The target is a DUF192 domain-containing protein from Alcaligenaceae.

Target sequence: MGGHPVQAEYAATPEALREGLMHRTALAADAGMLFELGEPDIHCFWMKNTLIPLSIAFIGRDGRIVDIQDMQPRSLEPHCPTAPATQALEMNQGWFARAGVRAGDRVTR

Starting nanobody (VHH) sequence: QLQLVESGGGLVQAGGSMRLSCAASRNIVDYVVGWHRQAPGKQRELVAKIFLEKTIYADSVKGRFTISRDNTKNTVYLQMNSLKVEDTAVYYCAASEPSINVDYWGQGTQVTVSS

The predicted pose of the binder on its target:
Amino acid sequence: MGGHPVQAEYAATPEALREGLMHRTALAADAGMLFELGEPDIHCFWMKNTLIPLSIAFIGRDGRIVDIQDMQPRSLEPHCPTAPATQALEMNQGWFARAGVRAGDRVTR
Amino acid sequence: QLQLVESGGGLVQAGGSMRLSCAASRNIVDYVVGWHRQAPGKQRELVAKIFLEKTIYADSVKGRFTISRDNTKNTVYLQMNSLKVEDTAVYYCAASEPSINVDYWGQGTQVTVSS
């Protein structure tokens, strides 16, 4: 991701997707979670049970970031991508900005 | 298990209005609920979604359709105004929990717009 290694946990089962990063009290600086959302759609997220501030990057079918949103802990504010996404990556809030990663960037392994 | 039942479809003249209802078998406050439609020979497409206070519309229906919900009745509505022949399709209600891709689908209700 923008030349920075990311240590992402992978969530693809309904149980893992539902749990997400709930109840975590900290993440290591480059740790995060990659959500496999399947078909391109407007997949909305929230921070209802999430205790740390995160940023989310929504990733389209073409592997490019659709948009990046900051999310506040314990918030019920809906976070929906501006265009259909197939994956989402959650990192510590501010990580994408510090890494120079923005909408339109290609996500590479 | 969540069950969704659509109602309100039928025949309507172009320029007319129609309201679809999607009744859920349990509380759906925490669900992302939406309407999709499929015309003959076409792929199913998103029409509208509602999650909490956020609403999202396909460009083809913006300004004409309004999605809303009544949490006391576990029901989501699609108000369709200024209907066009192109709006003819089977309309499906779908719901999912936030952050997951497991959808529950209704059986669909036919909407036919005649000129």

All structures and effects on binding described here came from computational prediction, and none was measured in a laboratory.

Introducing S99G into the binder's CDR3 increased its predicted affinity for the target. The serine had rested against target F45 and formed a backbone-to-backbone hydrogen bond with target C44. Glycine kept that bond, which needs no side chain, and binder P98 took up the contact with F45. Removing the side chain may have let the loop settle more comfortably. This variant became the template, the best design so far and the base for subsequent edits.

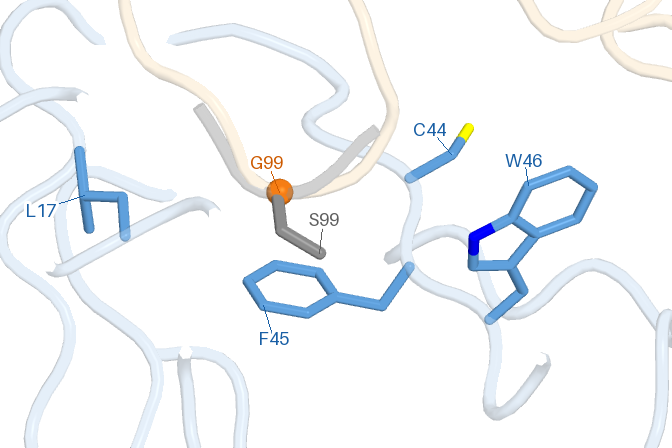
Binder edit S99G, with the old residue in gray, the new one in orange, and target L17, C44, F45 and W46 in blue. In every panel, a dashed line is a polar contact in that particular model; the text goes by what most predictions agree on, which may be fewer bonds.

The neighboring P98S variant was predicted to come out far behind the template. Proline had lain against the aromatic rings of target F45 and W46, whereas with serine the binder could not be placed reliably. Proline offers a nonpolar ring and restrains the backbone, and losing either property could have been costly. The template kept P98.

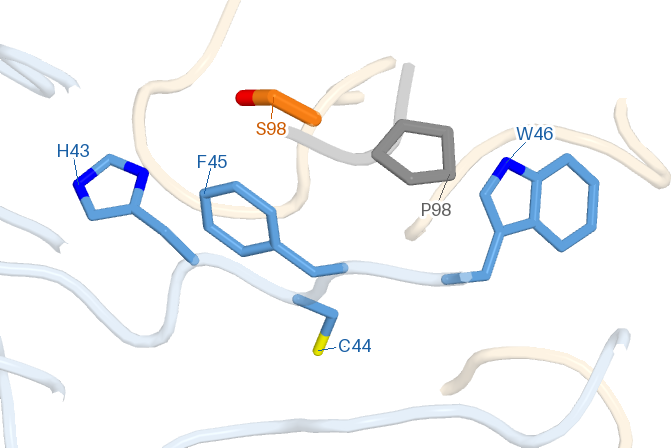
P98S, with the variant laid onto the template's pose beside target H43, C44, F45 and W46.

When the binder took on I100V, its modelled engagement with the target was enhanced. Isoleucine had touched L17 and R18 in a helical part of the target. Valine, one carbon smaller, held both and also met target P14, although binder I56 lost contact with target I42. The shorter branched side chain appeared to fit this surface better, and the edit joined S99G in the template.

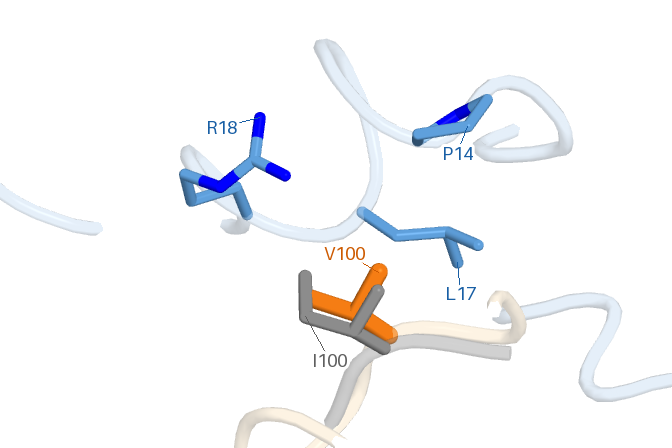
I100V beside target P14, L17 and R18.

Putting V100W at the same position sharply decreased predicted affinity. Tryptophan still contacted target P14, L17 and R18 and added a hydrogen bond to the P14 backbone, while binder K54 and I56 gained contacts with target C80 and I42, respectively. However, binder N101 lost its hydrogen bond to the backbone of target A12. The bulky ring may have displaced the loop at a cost that the added contacts could not repay. Valine stayed.

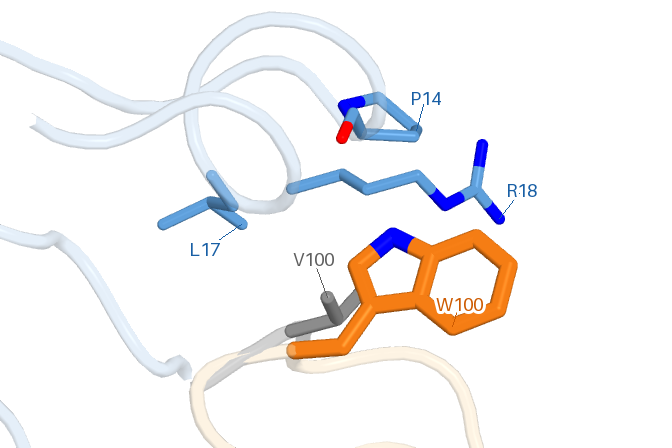
V100W with target P14, L17 and R18.

In CDR2, the L52F variant came out about level with the template in the predictions. Leucine had packed against target W46 and L76. Phenylalanine did the same and extended to target P78, and binder I56 regained target I42. The site seemed to accept either hydrophobic side chain without rewarding the extra size, so the edit was not carried forward.

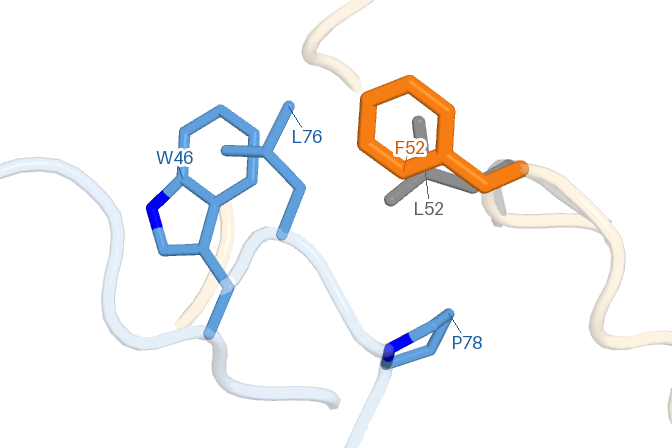
L52F near target W46, L76 and P78.

With G99Y, the binder's engagement was expected to be severely impaired. Glycine had hydrogen bonded to the backbone of target C44, but the tyrosine variant yielded no dependable bound arrangement. A plausible reading is that two backbones lying so close left little room for a large ring. The template was unchanged.

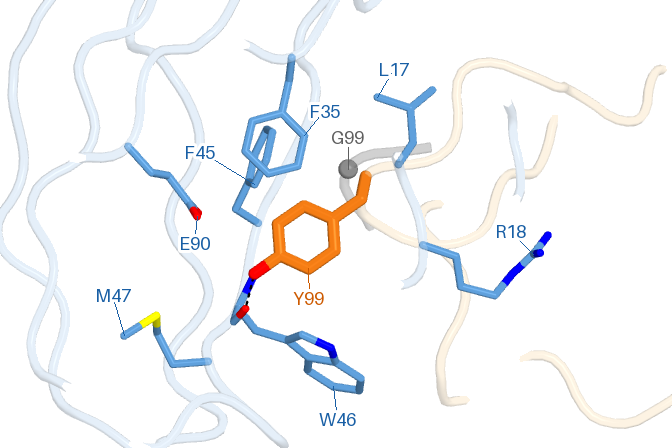
G99Y among target L17, R18, F35, F45, W46, M47 and E90.

Introducing D30E into CDR1 raised the computed affinity. Like aspartate, glutamate leaned on target W46 and formed a salt bridge with target K48. Elsewhere, binder L52 picked up target P78 and binder I56 picked up target I42. The extra methylene perhaps maintained the charge pair while giving CDR2 freedom to sit closer. E30 was adopted into the template.

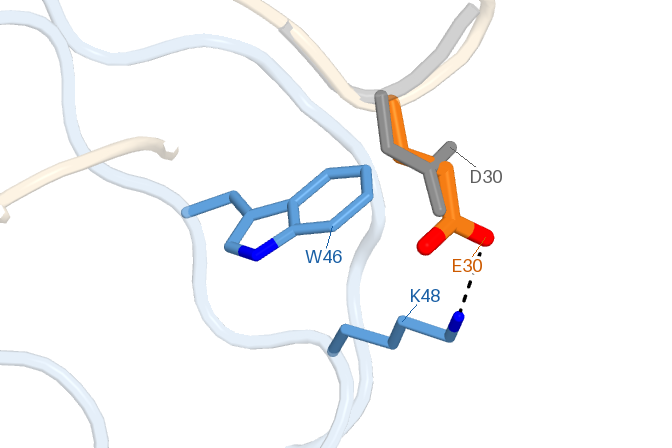
D30E beside target W46 and K48.

The CDR3 variant V102T was predicted to finish roughly even with the template. Valine had rested on target P14, which threonine only grazed. The two side chains have similar shapes, with a hydroxyl replacing a methyl group, and the result suggested that this nonpolar contact contributed little. V102 was retained.

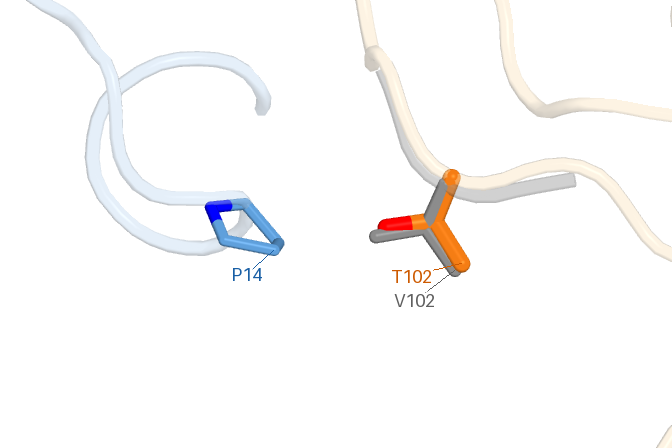
V102T next to target P14.

Once the binder carried K49Y in CDR2, its predicted engagement was greatly weakened. Lysine had formed a salt bridge with target D41 and a hydrogen bond to the backbone of target I42. No trustworthy placement emerged for the variant. Tyrosine has neither the positive charge nor the flexible reach of lysine, which probably made it a poor partner for this acidic spot on the target. The edit was dropped.

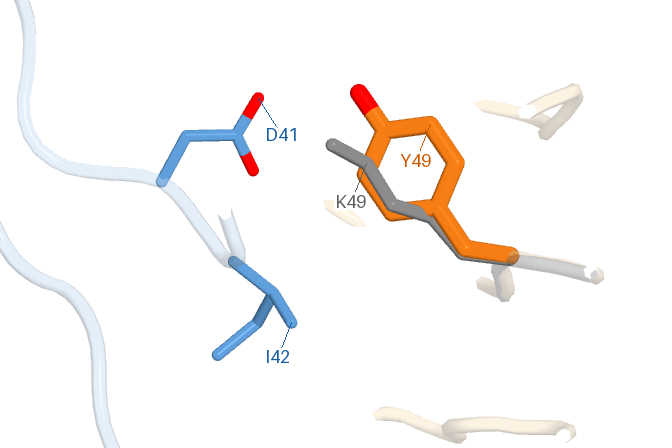
K49Y, with the variant superimposed on the template's pose near target D41 and I42.

Making the E53Y edit in CDR2 left predicted affinity essentially unchanged. Glutamate had touched target P78. Tyrosine kept that contact, and it also packed against target E77 and hydrogen bonded to it. A new hydrogen bond often just replaces one made with water, which could explain why the added contacts brought no clear benefit. The template kept E53.

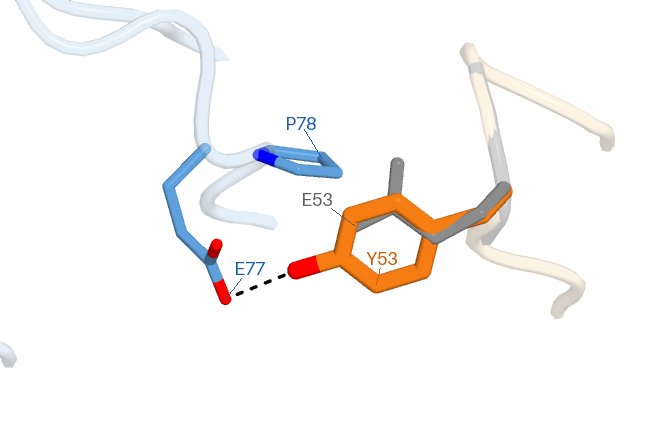
E53Y with target E77 and P78.

The D103Y variant, in CDR3, was computed to come out ahead of the template. Aspartate had held its negative charge close to that of target D41. Tyrosine instead hydrogen bonded to target D41 and H43 and packed against the histidine. The gain likely came from exchanging a repulsion for favorable contacts, though this variant could not separate the two effects. Y103 was carried forward.

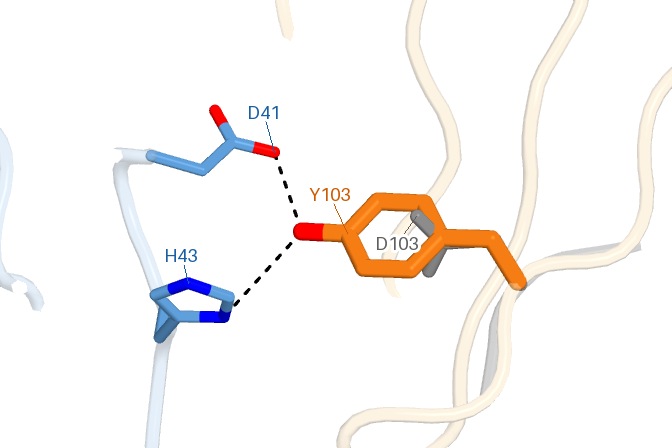
D103Y beside target D41 and H43.

When the binder took on N101E, its modelled engagement suffered badly. Asparagine had hydrogen bonded to the backbone of target A12 and E36 while lying against target L17 and L37. Glutamate preserved the packing but lost the bonds. An amide can donate hydrogen bonds to backbone carbonyls and a carboxylate cannot, so the edit probably left an unsatisfied charge beside nonpolar residues. N101 remained.

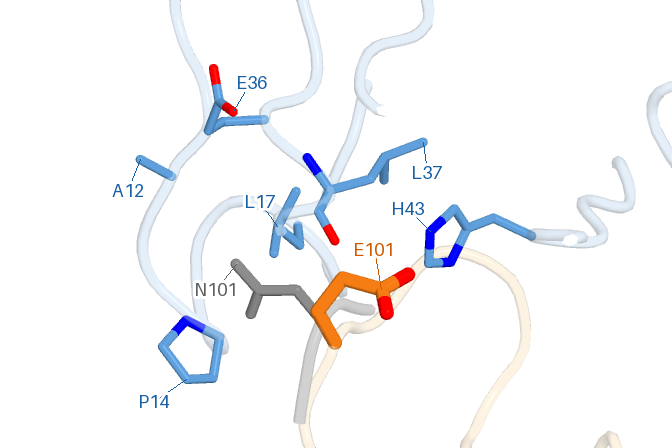
N101E among target A12, P14, L17, E36, L37 and H43.

Introducing G99V lowered the predicted affinity by a wide margin. Valine kept the backbone bond to target C44 and added contacts with target L17, F35 and F45. Around it, however, binder V32 lost target C44, binder P98 lost target F45, and binder V100 lost target L17. The side chain seemed to act as a wedge, gaining contacts at its neighbors' expense. Serine and tyrosine had also fared worse than glycine, consistent with a shortage of space, and G99 stayed.

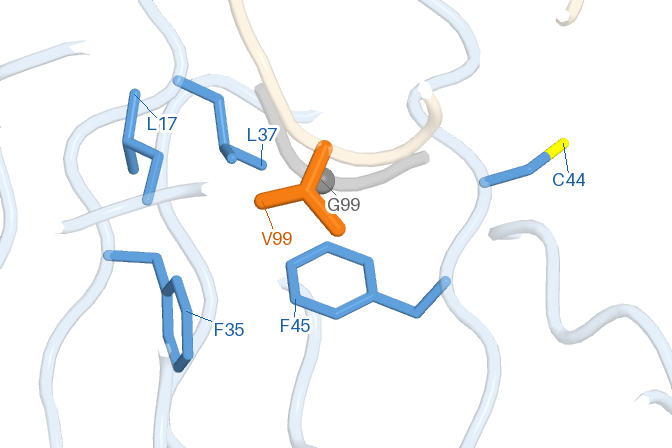
G99V with target L17, F35, L37, C44 and F45.

The V100L variant was expected to fall behind the template. Leucine held on to target L17 and R18 but missed P14. Binder E97 also stopped packing against target R18, and hydrogen bonds disappeared between binder N101 and the target A12 backbone and between binder Y103 and target H43. With isoleucine, tryptophan and leucine all trailing valine, this position apparently favored a compact side chain. The template kept V100.

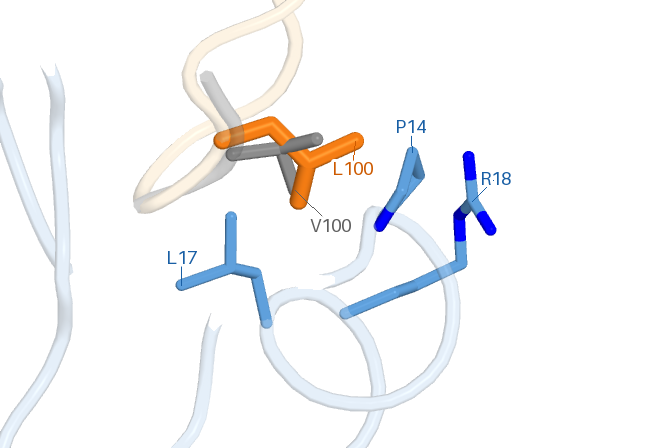
V100L near target P14, L17 and R18.

With F51H in CDR2, the binder's computed engagement was strongly impaired. Phenylalanine had spanned target C44, W46 and P78, whereas histidine reached only W46 and P78. Binder E53 also lost target P78, and binder N101 lost its bond to the target A12 backbone. The smaller, more polar ring presumably covered this hydrophobic patch less well. The edit was set aside.

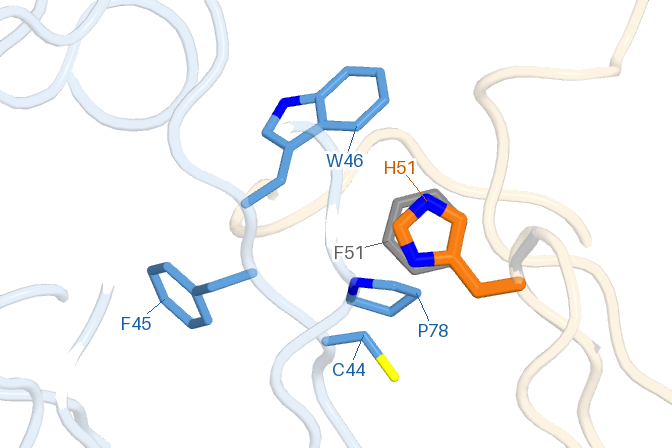
F51H beside target C44, F45, W46 and P78.

Introducing E53D made no appreciable difference to predicted affinity. Aspartate kept the negative charge but only brushed target P78, against which the longer glutamate had rested. Together with the tyrosine variant, this suggested that little depended on the side chain at binder position 53. The template was left as it was.

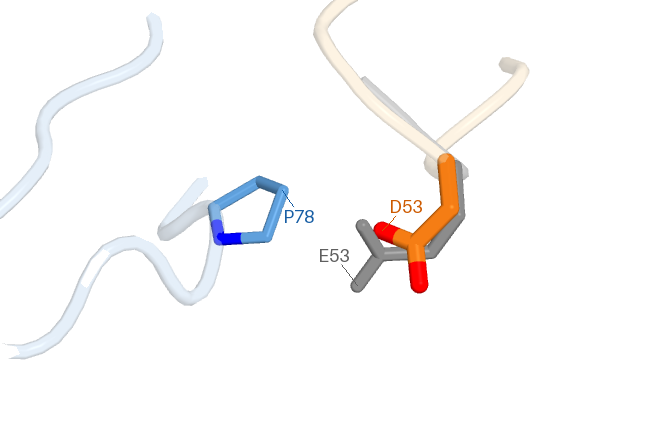
E53D next to target P78.

The best design overall combined D30E, S99G, I100V and D103Y. It was predicted to bind far better than the starting nanobody, with moderate confidence in the modelled interface.

Final nanobody sequence: QLQLVESGGGLVQAGGSMRLSCAASRNIVEYVVGWHRQAPGKQRELVAKIFLEKTIYADSVKGRFTISRDNTKNTVYLQMNSLKVEDTAVYYCAASEPGVNVYYWGQGTQVTVSS

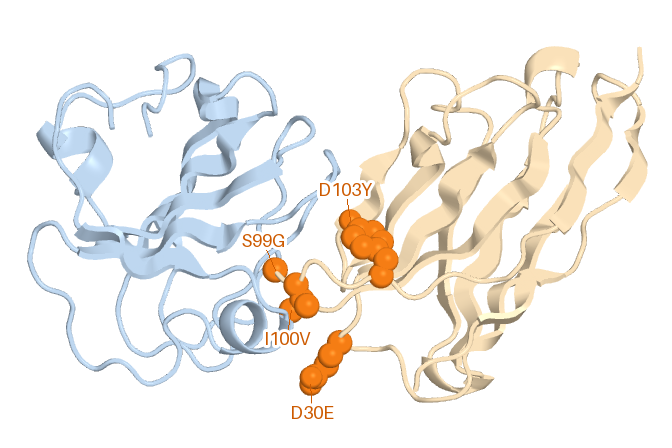
The whole final complex, with the target in pale blue, the binder in pale orange, and the side chains that differ from the start as orange spheres.

For this target, the predictions favored a compact CDR3 lying close to the target backbone at C44. That meant proline at binder position 98 against target F45 and W46, glycine at 99, and a small branched valine at 100 against target P14, L17 and R18. They also favored a hydrogen bond donor at binder position 101, where asparagine reached the backbone of target A12 and E36, and a neutral tyrosine at 103 facing target D41 and H43.

Outside CDR3, the preferred binder had a positive K49 paired with target D41, a nonpolar aromatic F51 across target C44, W46 and P78, and the longer acid, E30, paired with target K48. The salt bridge from binder E97 to target R18 was present in both the starting and final designs, but no edit probed its value. Binder positions 52, 53 and 102 tolerated the replacements tried without clear gain.

The predictions argued against adding bulk at binder positions 99 or 100, placing negative charge at 101 or 103, and giving up P98, K49 or F51. They also showed that added contacts were an unreliable guide, especially when an edited side chain gained them while its neighbors lost their own.